# Interface edits in a nanobody against transcription-repair-coupling factor

The nanobody covered a largely helical surface of a gammaproteobacterial transcription-repair-coupling factor, where exposed aromatic side chains lay among amides and charged groups. All structures and outcomes described here were computed, and none was measured experimentally.

Target sequence: MYKRIASVADNEELDELKVELIDRFGLLPDAAKHLLAVSQMKLRGRALKVKKVEAHDKGGYIEFYPDADINPAFLVNLLQAQPTKFAMEGPTKFKFMEALTDRRQRLSYLNNMLDEFEANRLPNS

Starting nanobody: DVQLQESGGGLVQAGGSLRLSCAASGSISSSIAMGWWRQAPGKEREFVARITPGGLTNLADSVKGRFTISIDSAENTLALQMNRLKPEDTAVYYCFASFVNKYWGQGTQVTVSS

Backbone model:
């Protein structure tokens, strides 16, 4: 079951799987709820042309495909305003430095970052 | 924990203006973004505007050209200037701030009469 959650290809499949799991098992274990939330975040990232996301207790990165349509002005704005928190590694890897000691904090932070990337797609001005 | 307190709501006639303010207990210059959402009776919460600490803004299409969002880092406040108000702008307006967590204010009522 957990492998199925991690392999979900789109939001419709994820919604169907959520319904199926609740129908079979009732209340979901915390591990299953967490995996569903991670899968949902990964699907959001796919829509934004995110190639890879990593987060650990001191930060992480979001790596984009080269054709991502994130407004470069937004990225420059973050880097200049908060240089101790954000950096770019090459043209596609957006790094963040943040204390994220617990897996819920890592997920919350990533979702908050994705909110901003979604709001700042081209043409967003 | 960050605490957010909205002020400036009230009753105004259509075509009028209001300025909402949001005071934050934590440094807003450390946030990812701050902004406003609103919720009308019987409707889902709706995005209104957001701003980054560096001053980059995004507004919902329904309020572009009428609303302006701004940040005062020295006063640690967020503001929403609302001009040419319409009855459909009637809602509770919530301030938010995104850090590791997302924080919300308690809301301020804006009522626009025809």
């Amino acid at each position: 079951m957990y492998k199925r959650i991690a392999s979900v290809a789109d939001n419709e499949e994820l919604d169907e799987l959520k319904v199926e799991l609740i129908d079979r098992f009732g209340l979901l274990p915390d591990a299953a709820k967490h995996l569903l939330a991670v899968s949902q975040m990964k699907l959001r990232g796919r829509a934004l042309k995110v190639k890879k996301v990593e987060a650990h207790d001191k930060g992480g990165y979001i790596e984009f495909y080269p054709d991502a349509d994130i407004n470069p002005a937004f990225l420059v704005n973050l880097l200049q305003a908060q240089p101790t928190k954000f950096a770019m590694e090459g043209p596609t890897k957006f790094k963040f430095m943040e204390a994220l000691t617990d897996r819920r904090q890592r997920l919350s932070y990533l979702n908050n970052m994705l909110d901003e990337f979604e709001a700042n797609r081209l043409p967003n001005s | 924990d960050v605490q957010l307190q909205e002020s400036g709501g009230g009753l105004v006639q259509a075509g009028g203006s209001l300025r909402l303010s949001c005071a934050a207990s934590g440094s807003i210059s450390s946030s990812i973004a701050m902004g406003w959402w609103r919720q009308a009776p019987g409707k889902e919460r709706e995005f209104v505007a957001r701003i980054t600490p560096g001053g980059l803004t995004n507004l919902a299409d329904s309020v572009k050209g009428r609303f302006t969002i701004s940040i005062d880092s020295a006063e640690n406040t967020l503001a929403l200037q609302m001009n040419r108000l319409k009855p459909e702008d009637t809602a509770v307006y919530y301030c938010f701030a995104s850090f590791v967590n997302k924080y919300w204010g308690q809301g301020t009522q804006v009522t626009v009469s025809s």

Both chains were numbered sequentially, without an antibody numbering scheme. The nanobody's CDR1 reached target Gln82, Lys85, Tyr109, Met113 and Glu116. CDR2 spanned target Phe74, Asn77, Glu116 and Ala119, while CDR3 followed the target helix from Gln105 to Asp115. Each design was made by editing the incumbent, the best nanobody up to that point, and was compared with it.

## 1. Ser29Asn/Ala33Ile

Ser29Asn/Ala33Ile lowered predicted affinity sharply, and no reliable binding mode emerged. In CDR1, Ser29 had made a backbone hydrogen bond with target Gln82, and Ala33 had rested against target Glu116. A branched hydrocarbon may have crowded that carboxylate, although either edit could have been responsible.

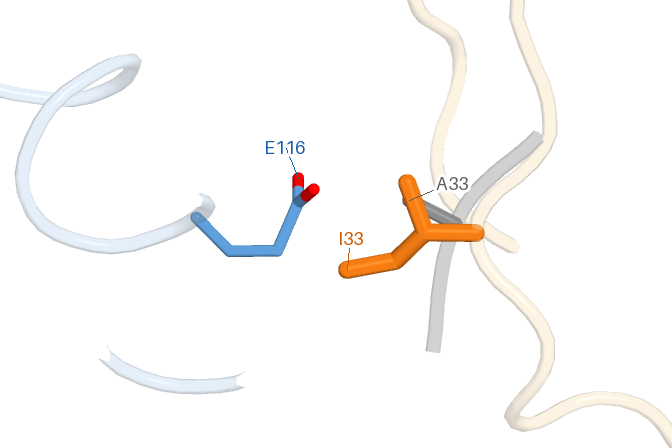
Ala33Ile overlaid on the incumbent's pose near target Glu116, with the old side chain gray, the new one orange and target residues blue. Only one of the repeated predictions is pictured each time, with dashes for its possible hydrogen bonds; only those that persist from model to model count as bonds in the text.

## 2. Phe99Val/Lys102Ser

Phe99Val/Lys102Ser produced a large predicted loss and left the complex poorly defined. In CDR3, Phe99 had hydrogen-bonded through its backbone to target Asn112, while Lys102 had touched Asn112 and formed a salt bridge with target Asp115. Serine, being short and neutral, could not supply that charge pair, a plausible part of the loss.

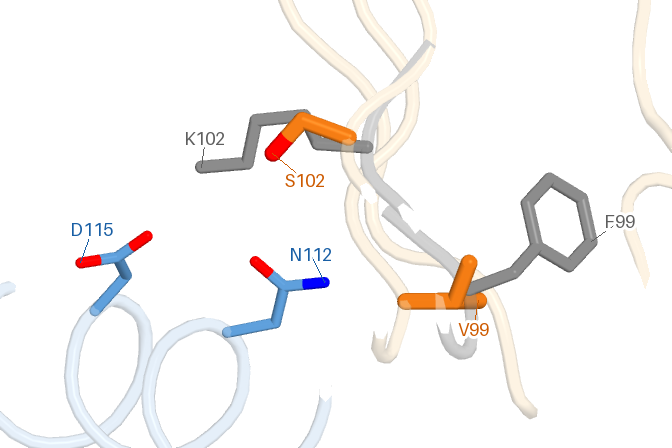
Phe99Val/Lys102Ser overlaid on the incumbent's pose beside target Asn112 and Asp115.

## 3. Ile32Leu/Asn58Leu

With Ile32Leu/Asn58Leu, predicted affinity fell steeply and the nanobody could not be placed reliably. Ile32 of CDR1 had nestled against target Tyr109, Met113 and Glu116, and Asn58 of CDR2 had donated a hydrogen bond to the backbone of target Ala119. Leucine changed the branching at the first site and removed the donor at the second.

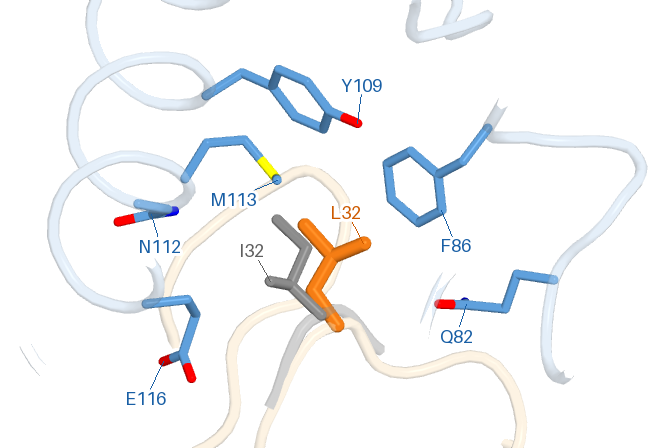
Ile32Leu overlaid on the incumbent's pose among target residues including Tyr109, Met113 and Glu116.

## 4. Ala33Ile/Ser98Asp

Ala33Ile/Ser98Asp was predicted to be highly damaging, with no dependable pose. Besides enlarging the side chain facing target Glu116, it placed a negative charge where CDR3's Ser98 had touched target Asn112. Crowding and repulsion from nearby target acids were both possible causes.

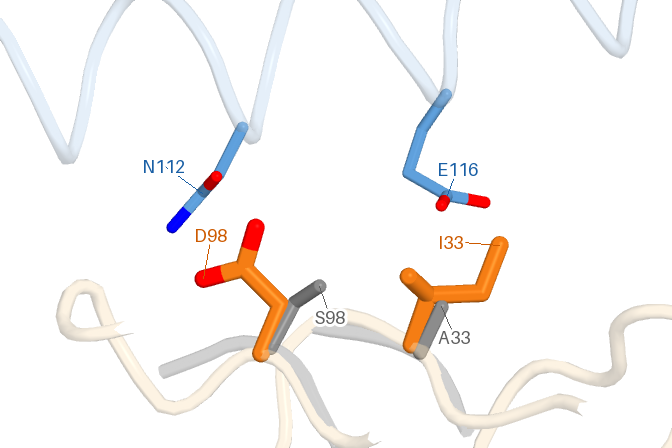
Ala33Ile/Ser98Asp overlaid on the incumbent's pose near target Asn112 and Glu116.

## 5. Ile32Lys/Leu56Phe

Predicted affinity was far lower for Ile32Lys/Leu56Phe, whose orientation on the target was uncertain. Lysine brought a charge to the position that had covered target Tyr109 and Met113, probably a poor match for those surfaces. In CDR2, an aromatic ring replaced the leucine that had lain against target Phe74.

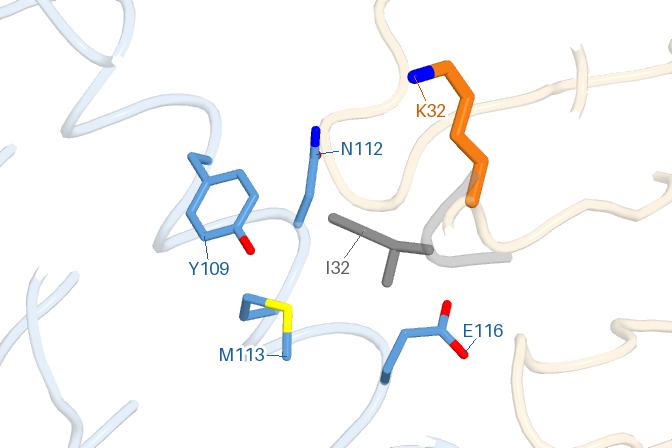
Ile32Lys overlaid on the incumbent's pose beside target Tyr109, Asn112, Met113 and Glu116.

## 6. Ile32Met/Asn58Thr

Ile32Met/Asn58Thr incurred a large predicted loss, and no trustworthy complex was obtained. Methionine was hydrophobic but more flexible than the isoleucine that had fitted against target Tyr109 and Met113. Threonine was polar but perhaps too short to reach the target Ala119 backbone as Asn58 had.

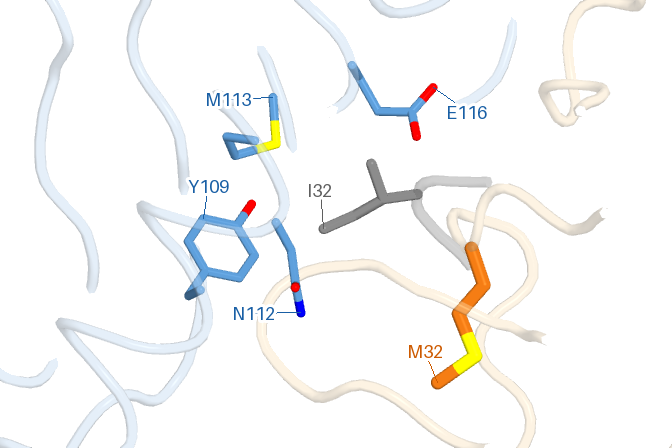
Ile32Met overlaid on the incumbent's pose beside target Tyr109, Asn112, Met113 and Glu116.

## 7. Ile32Leu/Pro53Ile

Predicted affinity fell with Ile32Leu/Pro53Ile. Leu32 kept target Met113 but exchanged Tyr109 and Glu116 for Phe86 and Asn112. In CDR2, Ile53 pressed against target Gln82, which proline had only grazed. Elsewhere, nanobody Thr52 lost its hydrogen bond to target Asn77, and nanobody Ser98 its packing with Asn112. The new contacts apparently did not compensate for those surrendered.

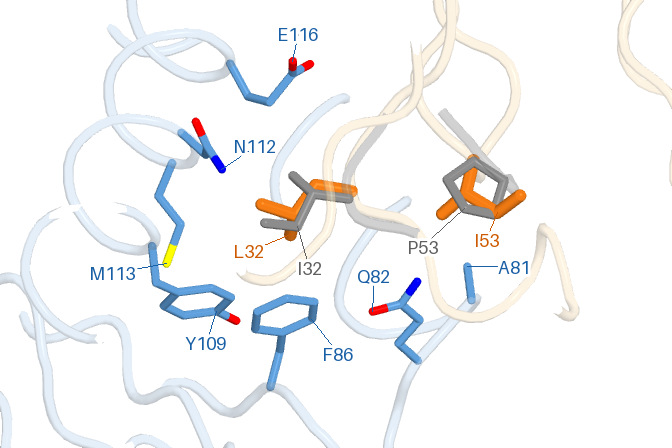
Ile32Leu/Pro53Ile with target residues including Gln82, Phe86, Tyr109 and Met113.

## 8. Ala33Phe/Asn58Thr

Ala33Phe/Asn58Thr cut predicted affinity heavily and gave no credible binding geometry. A bulky ring replaced the methyl group beside target Glu116, and the amide that had bonded to target Ala119 was again removed. Their separate effects could not be determined.

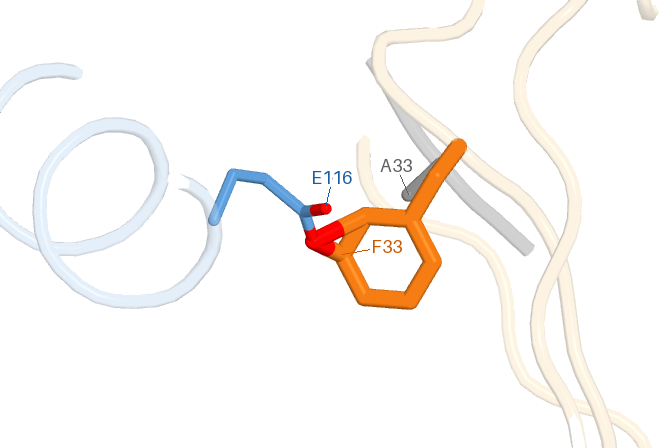
Ala33Phe beside target Glu116.

## 9. Ser29Tyr/Ile32His

For Ser29Tyr/Ile32His, predicted affinity was much lower and the pose unresolved. Ser29 had bonded to target Gln82 by a backbone hydrogen bond, so tyrosine need not have broken that link directly. Histidine's flat, polar ring may have been ill suited to the space Ile32 had filled against target Tyr109 and Met113.

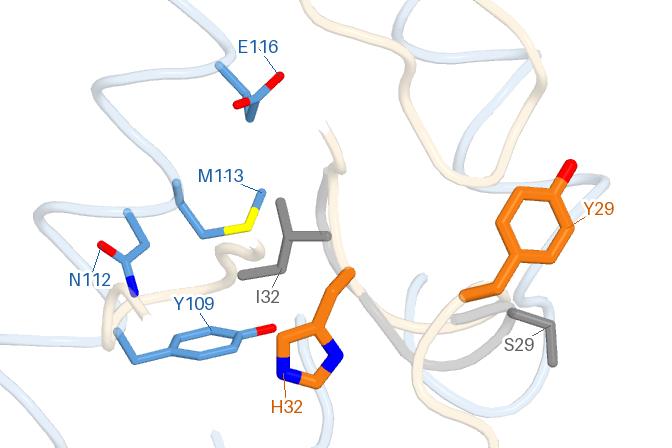
Ser29Tyr/Ile32His overlaid on the incumbent's pose, with target Tyr109, Asn112, Met113 and Glu116.

## 10. Pro53Leu/Val100Leu

A large predicted loss followed Pro53Leu/Val100Leu, with no reliable placement of the nanobody. Val100 of CDR3 had sat among target Glu98, Leu100, Gln105 and Tyr109, with backbone hydrogen bonds to target Ser108 and Asn112. A longer side chain may have disturbed this close fit, though removing the rigid proline near target Gln82 could also have mattered.

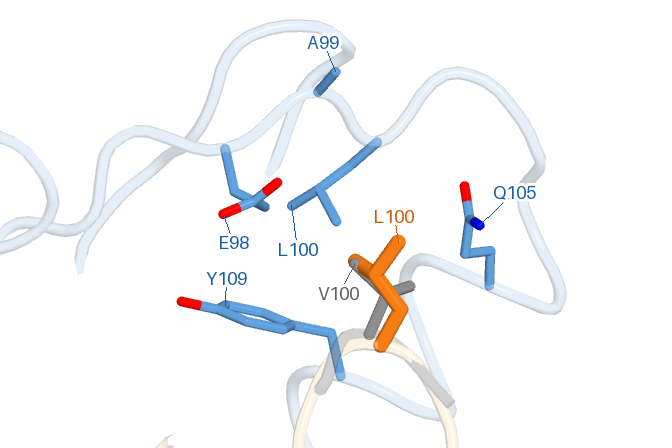
Val100Leu among target Glu98, Ala99, Leu100, Gln105 and Tyr109.

## 11. Gly54Ala/Leu56Phe

Gly54Ala/Leu56Phe was predicted to be tolerated, with essentially no change in affinity. The backbone hydrogen bond between Gly54 and target Asn77 gave way to glancing contacts with Asn77 and Ala81. Phe56 retained target Phe74 and also reached Ala73, Asn77 and Asn120, so broader packing may have offset the lost bond. This pointed to Ile32Lys as the likelier problem in design 5. The starting nanobody remained the incumbent.

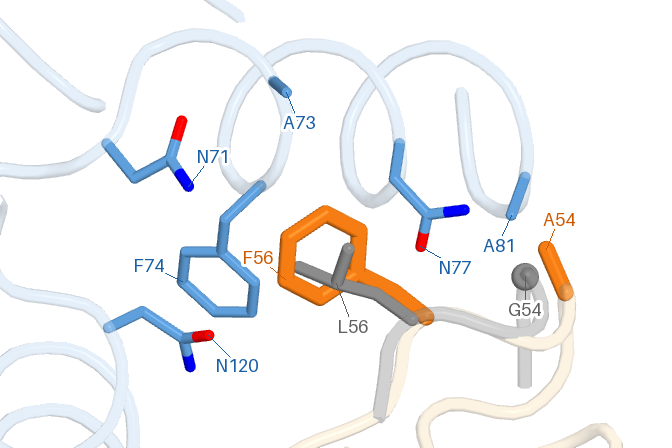
Gly54Ala/Leu56Phe with target residues including Ala73, Phe74, Asn77 and Asn120.

## 12. Ser98Asn/Phe99Ile

Ser98Asn/Phe99Ile gave lower predicted affinity. Asn98 kept serine's contact with target Asn112 and added hydrogen bonds to that residue's backbone and to target Glu116. However, Ile99 lacked the backbone bond Phe99 had made to Asn112 and only brushed the target. Nanobody Val100 also lost target Leu100 and its bond to Ser108, suggesting that weaker seating of CDR3 outweighed the added bonds.

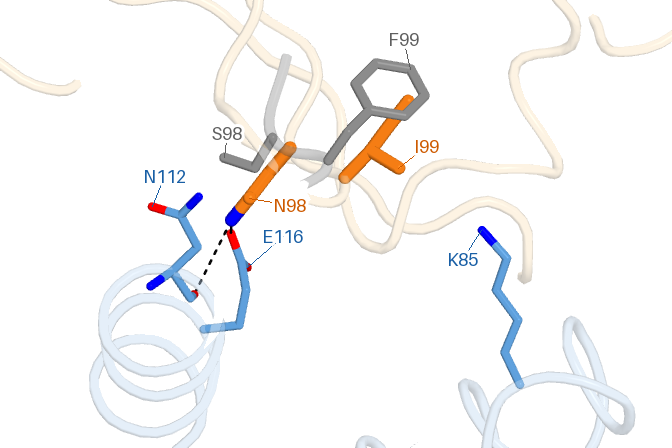
Ser98Asn/Phe99Ile near target Lys85, Asn112 and Glu116.

## 13. Ala33Leu/Gly55Arg

Ala33Leu/Gly55Arg was predicted to be severely damaging and yielded no convincing pose. Leucine was another large nonpolar replacement opposite target Glu116. Gly55 had made only slight contact with target Asn77, but arginine could have restricted the CDR2 backbone there.

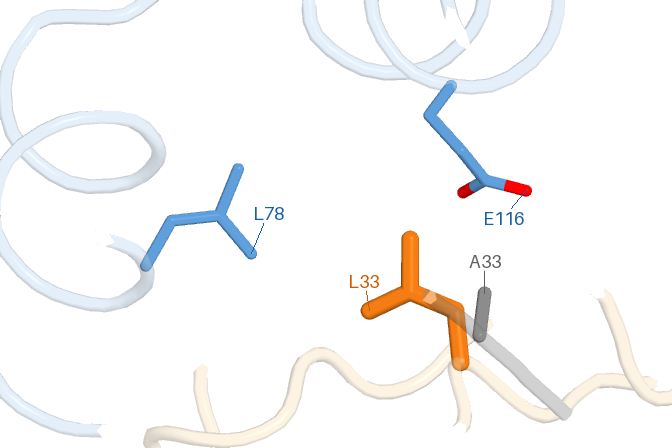
Ala33Leu near target Leu78 and Glu116.

## 14. Ala33Ser/Leu56Ile

Ala33Ser/Leu56Ile raised predicted affinity and became the incumbent. Where alanine had simply touched target Glu116, Ser33 formed a hydrogen bond, plausibly because a hydroxyl suited the carboxylate while adding little bulk. Ile56 kept target Phe74 and added Asn77. Nanobody Ser98 traded packing with target Asn112 for a hydrogen bond, while nanobody Thr52 lost its contacts with Phe74 and Asn77. Neither edit could be credited alone.

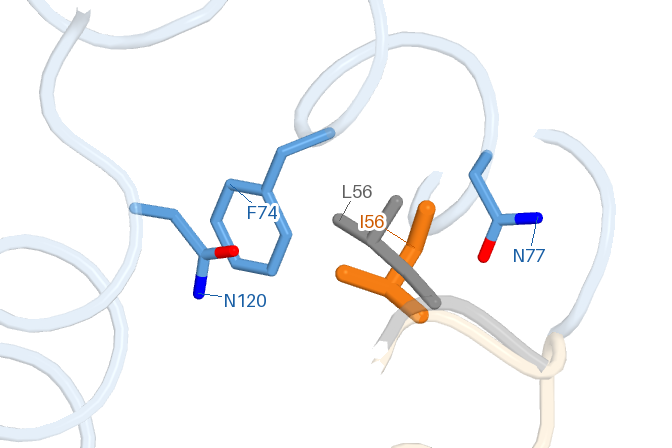
Leu56Ile beside target Phe74, Asn77 and Asn120.

## 15. Ile32Val/Ile56Leu

Against the new incumbent, Ile32Val/Ile56Leu caused a large predicted loss and left the binding mode uncertain. Ile56 had contacted target Phe74 and Asn77, but leucine there had been compatible with the starting complex. Suspicion therefore fell more on valine, one carbon short of the isoleucine that had met target Tyr109, Met113 and Glu116.

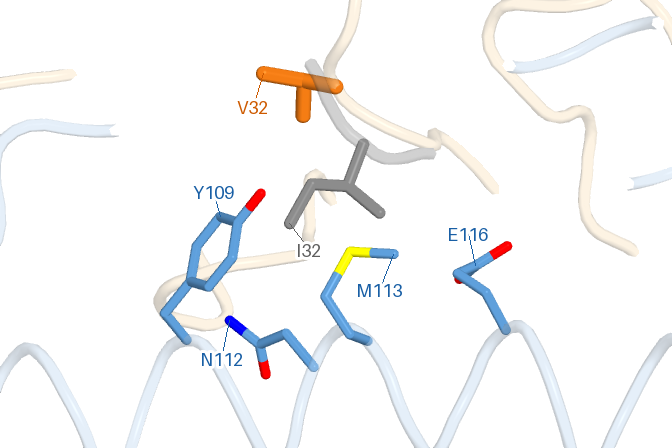
Ile32Val overlaid on the incumbent's pose beside target Tyr109, Asn112, Met113 and Glu116.

## 16. Pro53His/Gly55His

Predicted affinity dropped substantially with Pro53His/Gly55His. His53 packed against target Leu78, Gln82 and Phe86, whereas proline had only skimmed Gln82. The light contact at position 55 moved from target Asn77 to Ala81, and nanobody Thr52 gained a hydrogen bond to target Glu116. These contacts did not explain the loss; replacing both proline and glycine may have strained CDR2.

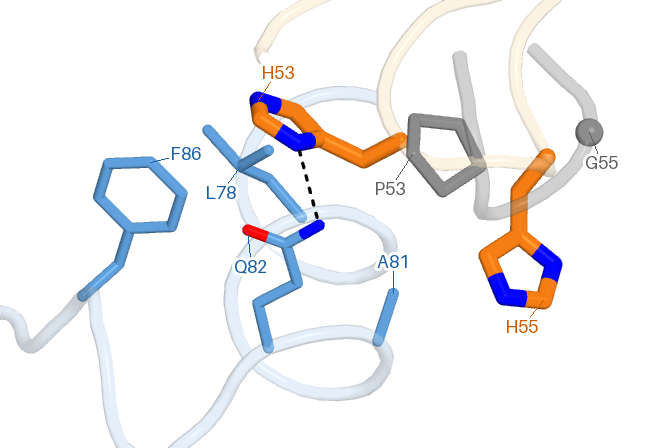
Pro53His/Gly55His near target Leu78, Ala81, Gln82 and Phe86.

## 17. Met34Ala/Asn101Asp

Met34Ala/Asn101Asp delivered a predicted gain and was carried forward. In CDR3, Asn101 had only brushed target Ser108 and Asn112, whereas Asp101 formed a salt bridge with target Arg104 and a hydrogen bond with Ser108. Nanobody Val100 gained a backbone-to-backbone bond with target Tyr109, and nanobody Ser98 reverted from hydrogen bonding to packing with Asn112. The new charge pair was the most direct explanation. Position 34 in CDR1 had no persistent target contact before or after, though an indirect contribution remained possible.

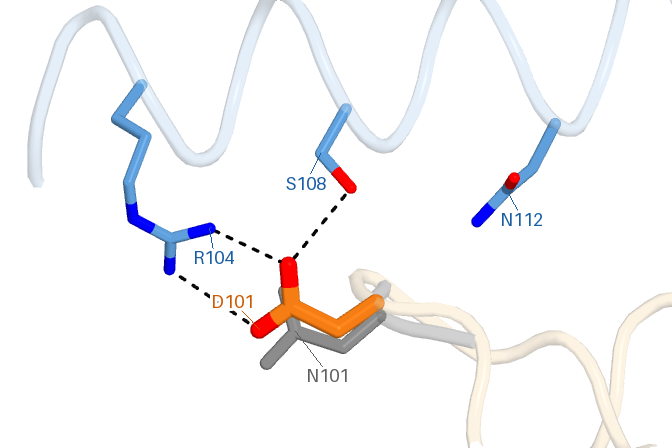
Asn101Asp beside target Arg104, Ser108 and Asn112.

## Final design and target preferences

Design 17 was the best overall, carrying Ala33Ser/Met34Ala/Leu56Ile/Asn101Asp. Its predicted affinity was far higher than that of the starting nanobody, although confidence in the modelled interface was only moderate.

Final nanobody: DVQLQESGGGLVQAGGSLRLSCAASGSISSSISAGWWRQAPGKEREFVARITPGGITNLADSVKGRFTISIDSAENTLALQMNRLKPEDTAVYYCFASFVDKYWGQGTQVTVSS

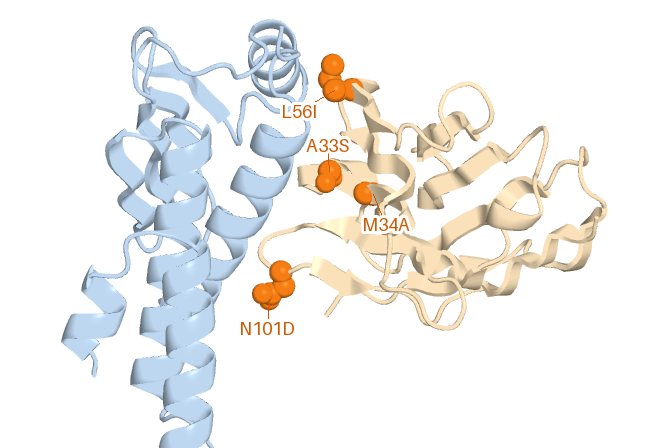
The final complex, with the target pale blue, the nanobody pale orange and side chains that differ from the start as orange spheres.

Because edits always came in pairs, preferences at single positions remained inferences. The predictions favored compact, branched hydrophobic side chains around target Tyr109, namely nanobody Ile32 and Val100. Every design that replaced Ile32, even conservatively, had lower predicted affinity. Nanobody position 56, against target Phe74, was more permissive, accommodating leucine, isoleucine or phenylalanine.

Around this packing, the predictions favored matched polar partners. Nanobody Ser33 and Arg50 engaged target Glu116, Asp101 paired with target Arg104, and Lys102 paired with target Asp115. The amide of nanobody Asn58 reached target Ala119 and Asn120, while backbone hydrogen bonds held Phe99 and Val100 to the target helix bearing Asn112.

The predictions argued against large nonpolar side chains at nanobody position 33, replacing Pro53 or Gly55 with bulkier residues, and giving up the polar reach of Asn58 or Lys102. They favored small edits that complemented a nearby target charge while preserving the packing at Tyr109 and the backbone bonds of CDR3.